# Fitting a minibinder to a response regulatory domain

Let's begin with a proline. It sat in a loop of our target, a response regulatory domain-containing protein from Burkholderiales, offering both a ring to lean on and a backbone oxygen for hydrogen bonding. The structures and outcomes you'll meet were computed, and real binding may differ.

The target: MAASSSSSHPDQERPAVPSGVVRAPLNPDTAAAGGLQPLRVLVAEDDRVQQVLLSAHLEACGCLVDIAEDGEEALQAWREHRHRLVITDCRMPRMDGYAFARALRAEPGGTAVRLVGTSADTDDAPLALAAGMERLLQKPVSPGELAALCEAVRRG

The starting binder, 87 residues long: MTEEERVEEFEELLRRFKESFRKLIERPEISDREVYIYFIIAVKAVLKKFRENAGRLGPEVRERAEKALEKFIEEVEKMLEEYEENQ

The predicted pose of the binder on its target:
Amino acid sequence: MAASSSSSHPDQERPAVPSGVVRAPLNPDTAAAGGLQPLRVLVAEDDRVQQVLLSAHLEACGCLVDIAEDGEEALQAWREHRHRLVITDCRMPRMDGYAFARALRAEPGGTAVRLVGTSADTDDAPLALAAGMERLLQKPVSPGELAALCEAVRRG
Amino acid sequence: MTEEERVEEFEELLRRFKESFRKLIERPEISDREVYIYFIIAVKAVLKKFRENAGRLGPEVRERAEKALEKFIEEVEKMLEEYEENQ
């Protein structure tokens, strides 16, 4: 059967990307523009959605992201890579973010780390500060908050 | 992990992304710029996850994942449009 004069294929219908989608800024900041290695960030977070969102946003800021799913994994990852910025959920299975923060601060070199907590409820801020986190951010963390953290670490 | 478990995980990821976006746009201090950035990066992340897994799926399971992705994009675009109308 000849393809009947279906010269008008009515549609490109399968919109994997709808044409109405607002285009992102053409190029996220390129990590190579500064001539330095990308900032390596440790994210301790057991929630898959938050892992993906935090990673995507940090990568858009030019960062490399390591994921740990509890405080023990986070501490081991930090020992291996010595991240200067660590973002940790306060509640995680096995070893939570507070225990992780205390353990990190007890390590050689751990006091210099920029350690930020995240929580669904910011009423935990005094506990977070007491454990050694420098501040507590409410989930979901906004793009502006993440960009500011990355810039602060890059400036020193 | 089975193919079906992979698609179920992907569908749950999509559902949870919508939930996170709704919470973000409800924050009283959130700016329009931050909402657009969050939306765009989230959609890119979902598309990347889909592409990373699509080659491992048989035809029927892949079609299910594709339909879930299309629905997700439509719903998030509608949420963004409603956000813009309420400005």

That proline was P140, and beside its loop ran a target helix bearing R48, V49, V52, L53, A56 and H57. The binder covered both with its first two helices. We'll compare each design with the baseline, the best design up to that point.

## R16D, L24M and R27E

In the R16D, L24M, R27E variant, predicted recognition of the target was far poorer. Binder R16 and R27 had formed salt bridges with target D47 and E145, while L24 had rested on the proline loop. No reliable pose remained, plausibly because acids now faced acids.

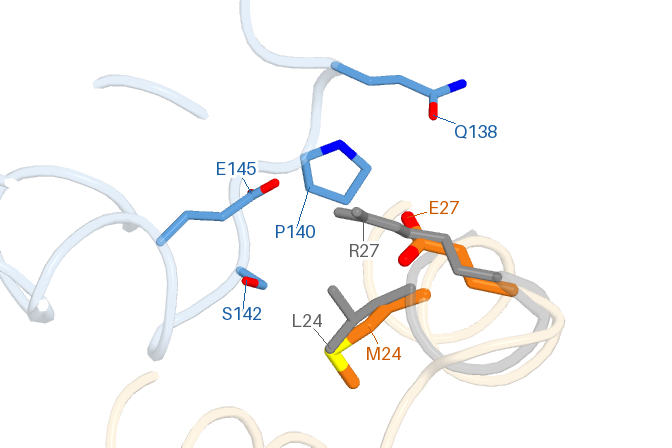
R27E and L24M overlaid on the earlier pose, with old side chains gray, new ones orange, and target Q138, P140, S142 and E145 blue. The close-ups each come from a single predicted structure, whose polar contacts are dashed; the text follows the consensus of the predictions, so the two can differ.

## F17I, I37K and E70Y

With F17I, I37K and E70Y, modelled association seemed to deteriorate sharply. Binder F17 had covered target V49, V52 and L53, I37 had met target P143, and E70 had no steady partner. Less hydrophobic coverage may explain why the binder found no clear placement.

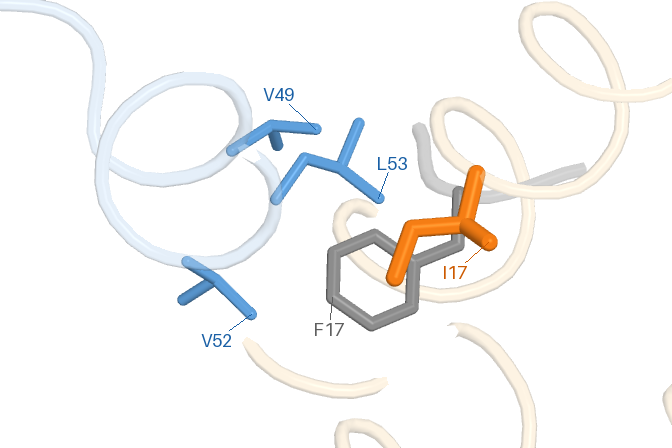
F17I beside target V49, V52 and L53.

## F17R, K49L and E77M

Against the baseline, F17R with K49L and E77M likely lost heavily on predicted binding. The pose became uncertain. Putting a charge on the hydrophobic patch under F17 was one suspect, though binder K49 had also touched target V52.

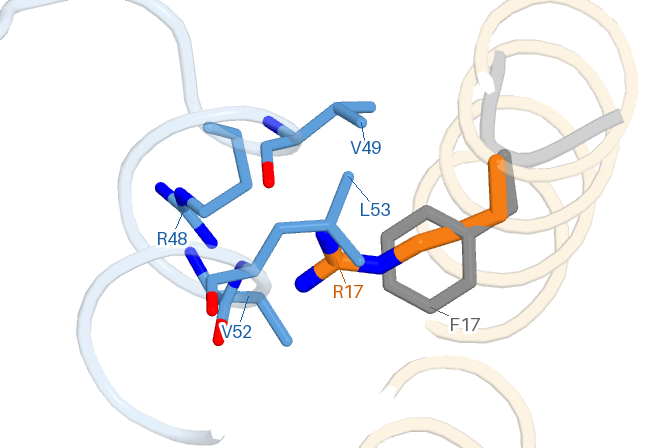
F17R on the earlier pose, near target V49, V52 and L53.

## R16H, E34R and I41Y

In the R16H, E34R, I41Y variant, computed recognition was much poorer, with no dependable pose. Binder E34, on helix 2, had hydrogen-bonded to target S142 and the G144 backbone. Reversing its charge, losing the bridge to target D47, or crowding target A56 and H57 with tyrosine could each have hurt.

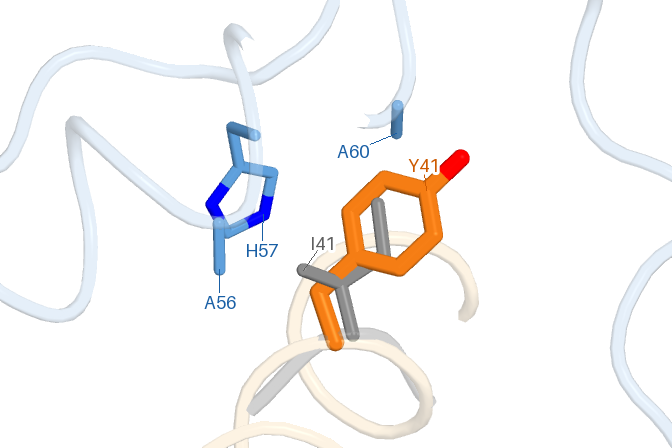
I41Y on the earlier pose, near target A56, H57 and A60.

## K44F and A45L

With K44F and A45L, predicted association deteriorated badly. Binder K44 had no steady contact, and A45 had only grazed target V52 and A56. Perhaps there was no room for larger residues, but no trustworthy pose emerged to tell us.

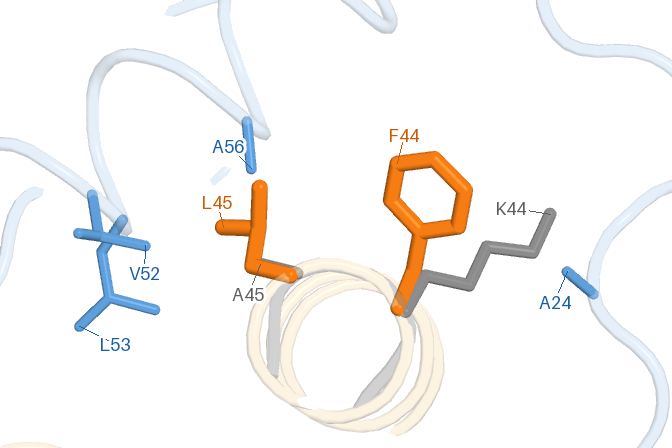
A45L and K44F on the earlier pose, near target V52, L53 and A56.

## K23W, I30Y and K44V

Against the baseline, K23W, I30Y and K44V were expected to lose heavily on binding. Binder K23 had leaned on target P140, and loop residue I30 had brushed target S142. The placement became unclear, possibly because two aromatic side chains crowded the target loop.

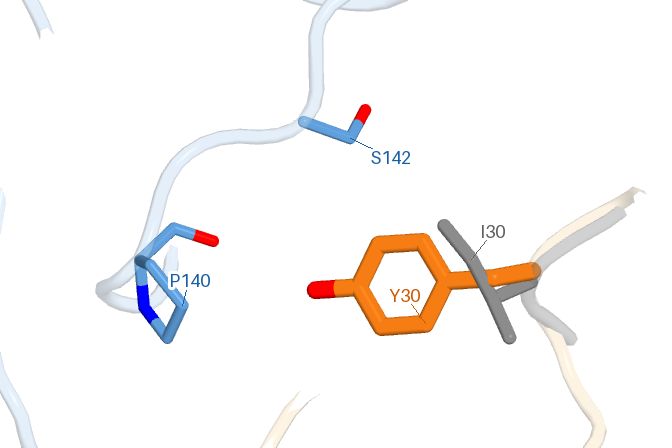
I30Y on the earlier pose, near target P140 and S142.

## I41V

In the I41V variant, predicted recognition was better. Valine, one carbon smaller, kept this helix 2 position against target A56 and H57. The pose shifted, and binder Y38 let go of target L53. The trim may have let the helix settle more comfortably. This became the baseline.

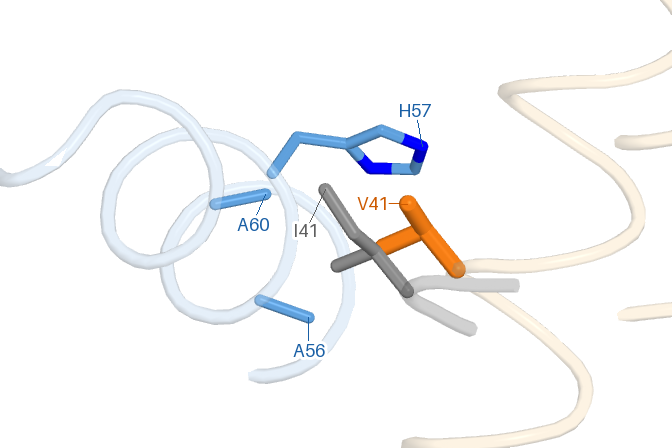
I41V beside target A56, H57 and A60.

## K23R and R27L

With K23R and R27L, modelled association fell steeply, leaving no convincing pose. From the binder's loop, R27 had held both the target's P140 backbone and E145. Leucine could make neither polar bond, so it was a likelier culprit than the conservative K23R.

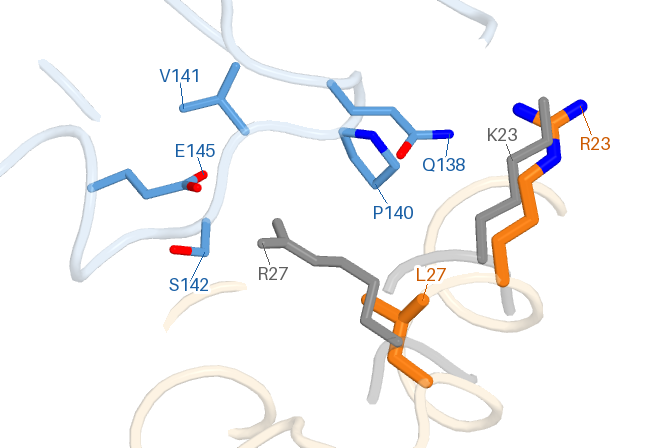
R27L and K23R on the earlier pose, near target P140 and E145.

## R27K, K49S and E77M

Against the baseline, R27K, K49S and E77M likely lost on computed binding. Binder K27 hydrogen-bonded to the target's Q138 and P140 backbone but missed E145, so keeping the charge did not keep the salt bridge. The other changes gave up contacts with target V52 and P18, and the pose shifted, leaving the blame unresolved.

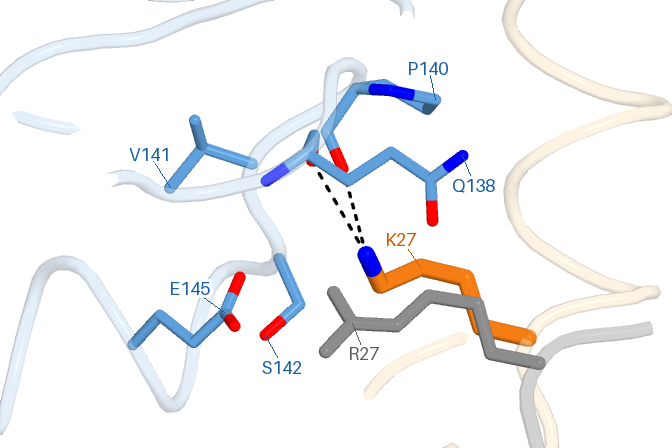
R27K beside target Q138, P140 and E145.

## M1Q, S20N and E34D

In the M1Q, S20N, E34D variant, predicted recognition was better. On helix 1, S20 had only skimmed the surface. In the shifted pose, N20 hydrogen-bonded to target Q50 and met L53 and P140. Binder D34 kept glutamate's hydrogen bonds and added contact with target P143, while Q1 stayed unengaged. Either interface change could have helped, and all three were carried forward.

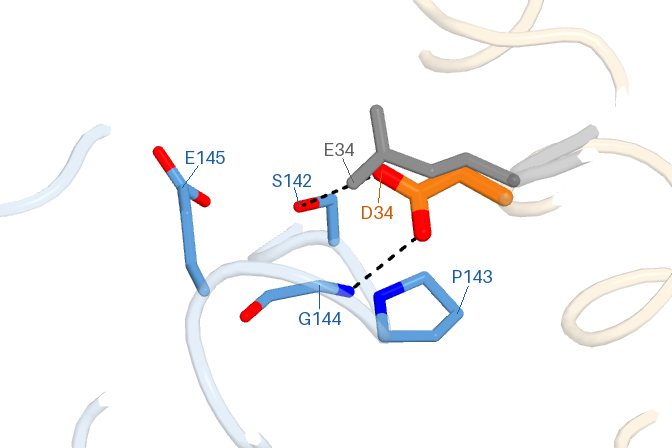
E34D beside target S142, P143 and G144.

## L13D and L24F

With L13D and L24F, modelled association seemed to improve. Binder D13 still touched target V49 and gained a salt bridge to R48. Further along helix 1, F24 reached target P143 as well as P140 and S142. Charge pairing and a ring against prolines both made chemical sense, and both changes joined the baseline.

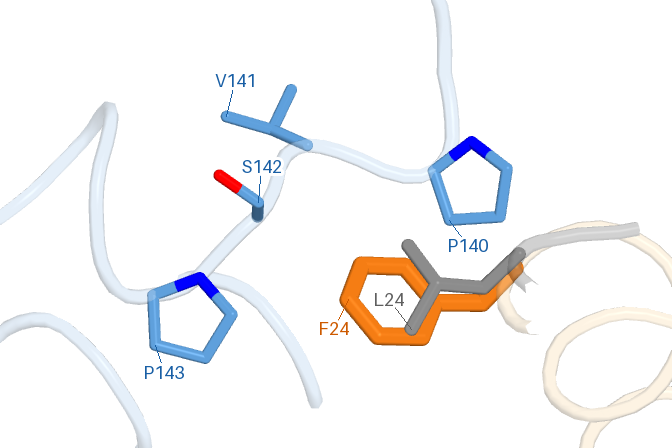
L24F beside target P140, S142 and P143.

## K23Y, R27P and V41G

Against the baseline, K23Y, R27P and V41G lost badly on predicted binding, and the pose was unresolved. Proline could not replace arginine's bonds, and glycine had no side chain for target A56, H57 and A60. Tyrosine might also have disturbed the fit at target P140.

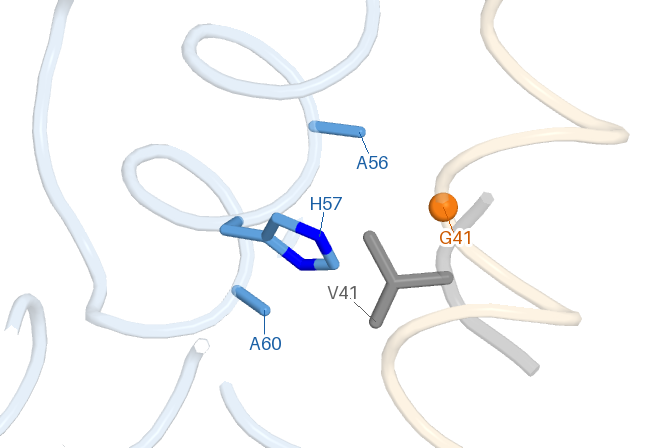
V41G beside target A56, H57 and A60.

## E9R, R27H and K44R

In the E9R, R27H, K44R variant, computed recognition was far poorer, with no settled placement. Binder E9 had paired with target R48, which arginine would tend to repel. Histidine was probably too short and weakly charged to bridge to target E145.

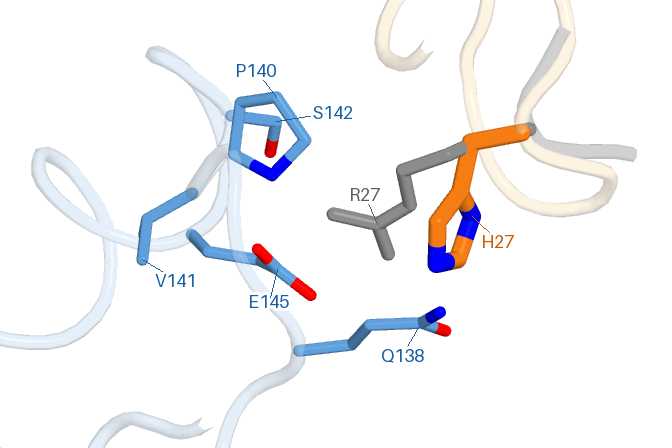
R27H on the earlier pose, near target P140 and E145.

## K48R

With K48R, predicted association seemed to hold. This binder lysine on helix 2 had lacked a steady partner, and arginine formed a salt bridge with target E59. Exposed bridges compete with water, which may explain the tie. The change was not kept.

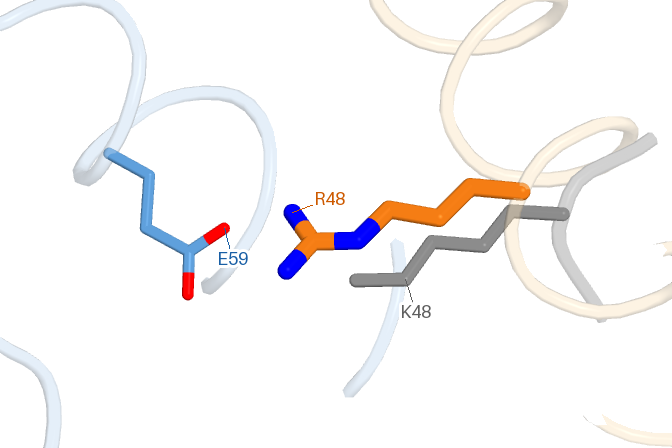
Binder K48R beside target E59.

## R27I and Y38R

Against the baseline, R27I with Y38R likely lost heavily on modelled binding. Binder Y38 had nestled among target H57, P140 and P143. A charge replaced that ring just as position 27 lost its polar tip, and no credible pose survived.

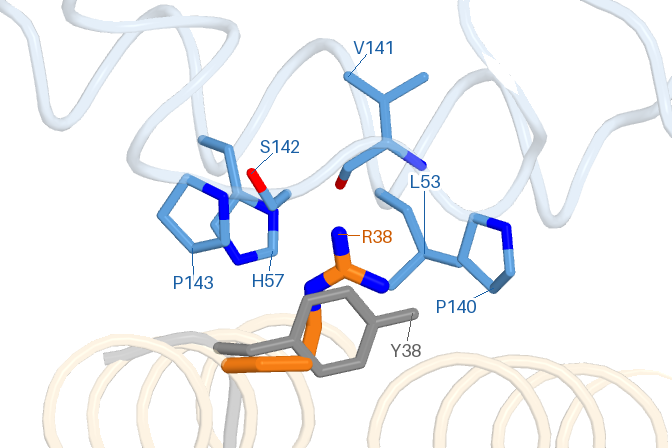
Y38R on the earlier pose, near target H57, P140, S142 and P143.

## R27L and Y38R

In the R27L, Y38R variant, predicted recognition was again far poorer and the placement uncertain. Leucine, like isoleucine, offered target E145 no charge. Since both designs also changed binder Y38, we couldn't separate the two costs.

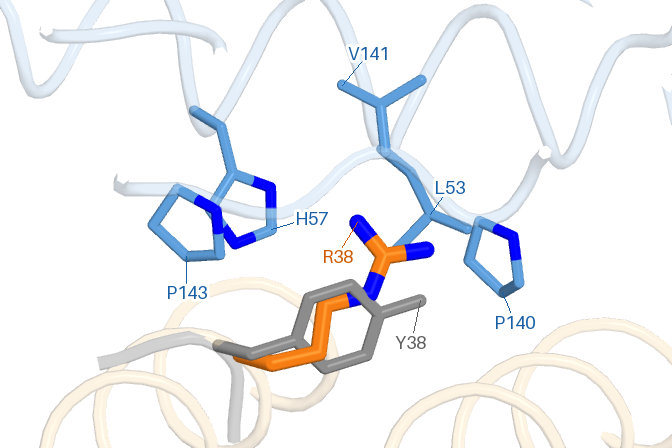
Y38R on the earlier pose, near target L53, H57, P140 and P143.

## I37T and A42M

With I37T and A42M, computed association seemed to improve. On helix 2, T37 stayed against target P143. Binder A42 had scarcely reached target L53, whereas M42 lay against it, perhaps filling a hydrophobic gap. Binder V41 lost touch with target A60. Both changes were kept, though neither was tested alone.

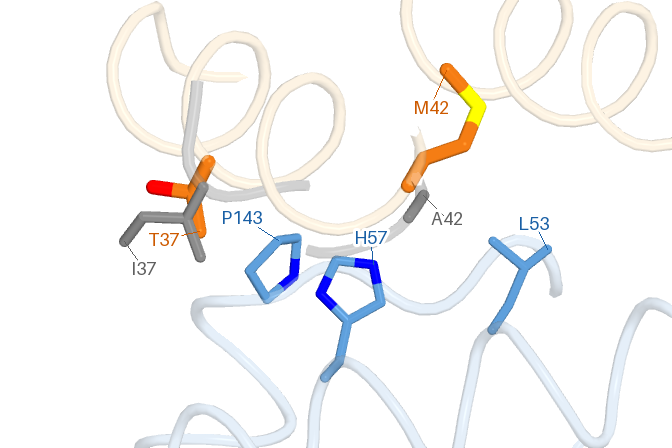
I37T and A42M beside target L53, H57 and P143.

## D34Y and Y38A

Against the baseline, D34Y with Y38A was predicted to lose heavily on binding. Binder Y34 touched target P143 and G144 but lacked aspartate's backbone hydrogen bond, and binder A38 hardly reached target H57 and P143. The pose shifted. Apparently a ring at 34 could not make up for those losses.

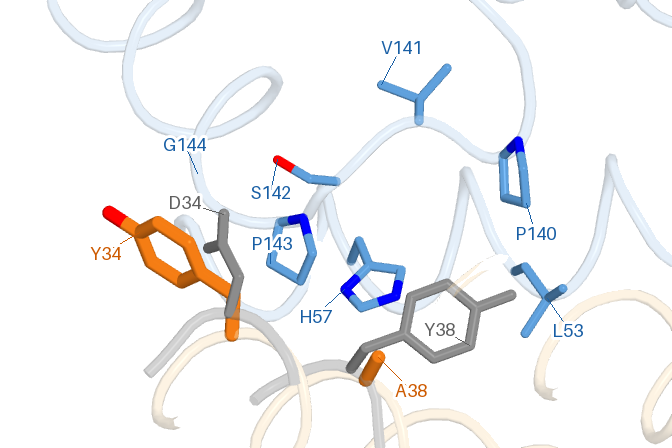
D34Y and Y38A beside target H57, P143 and G144.

## What the predictions favored

The best design carried M1Q, L13D, S20N, L24F, E34D, I37T, I41V and A42M. It was predicted to bind far better than the start, with a confidently modelled interface.

Its sequence: QTEEERVEEFEEDLRRFKENFRKFIERPEISDRDVYTYFIVMVKAVLKKFRENAGRLGPEVRERAEKALEKFIEEVEKMLEEYEENQ

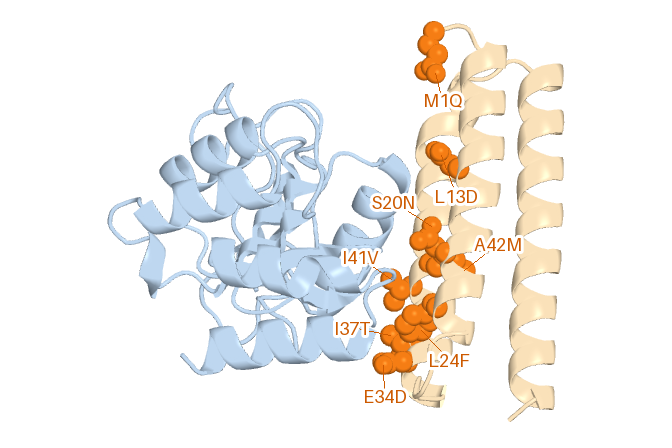
The final complex, with the target pale blue, the binder pale orange and changed side chains as orange spheres.

So what did this target want? Along its helix, the predictions favored acids at binder positions 9 and 13 for target R48, arginine at 16 for D47, and asparagine at 20 for Q50. They favored hydrophobic cover too: phenylalanine at 17 over target V49, V52 and L53, methionine at 42 on L53, and a compact valine at 41 against A56 and H57.

At the proline loop, they favored aromatic rings at binder positions 24 and 38, a short acid at 34 for the target's G144 backbone, and arginine at 27 linking target P140 and E145.

Most changes came in groups, so take the warnings as inferences: avoid reversing paired charges, putting charge at binder positions 17 or 38, adding bulk at 30 or 45, stripping the side chains at 38 or 41, and replacing the arginine that held our proline.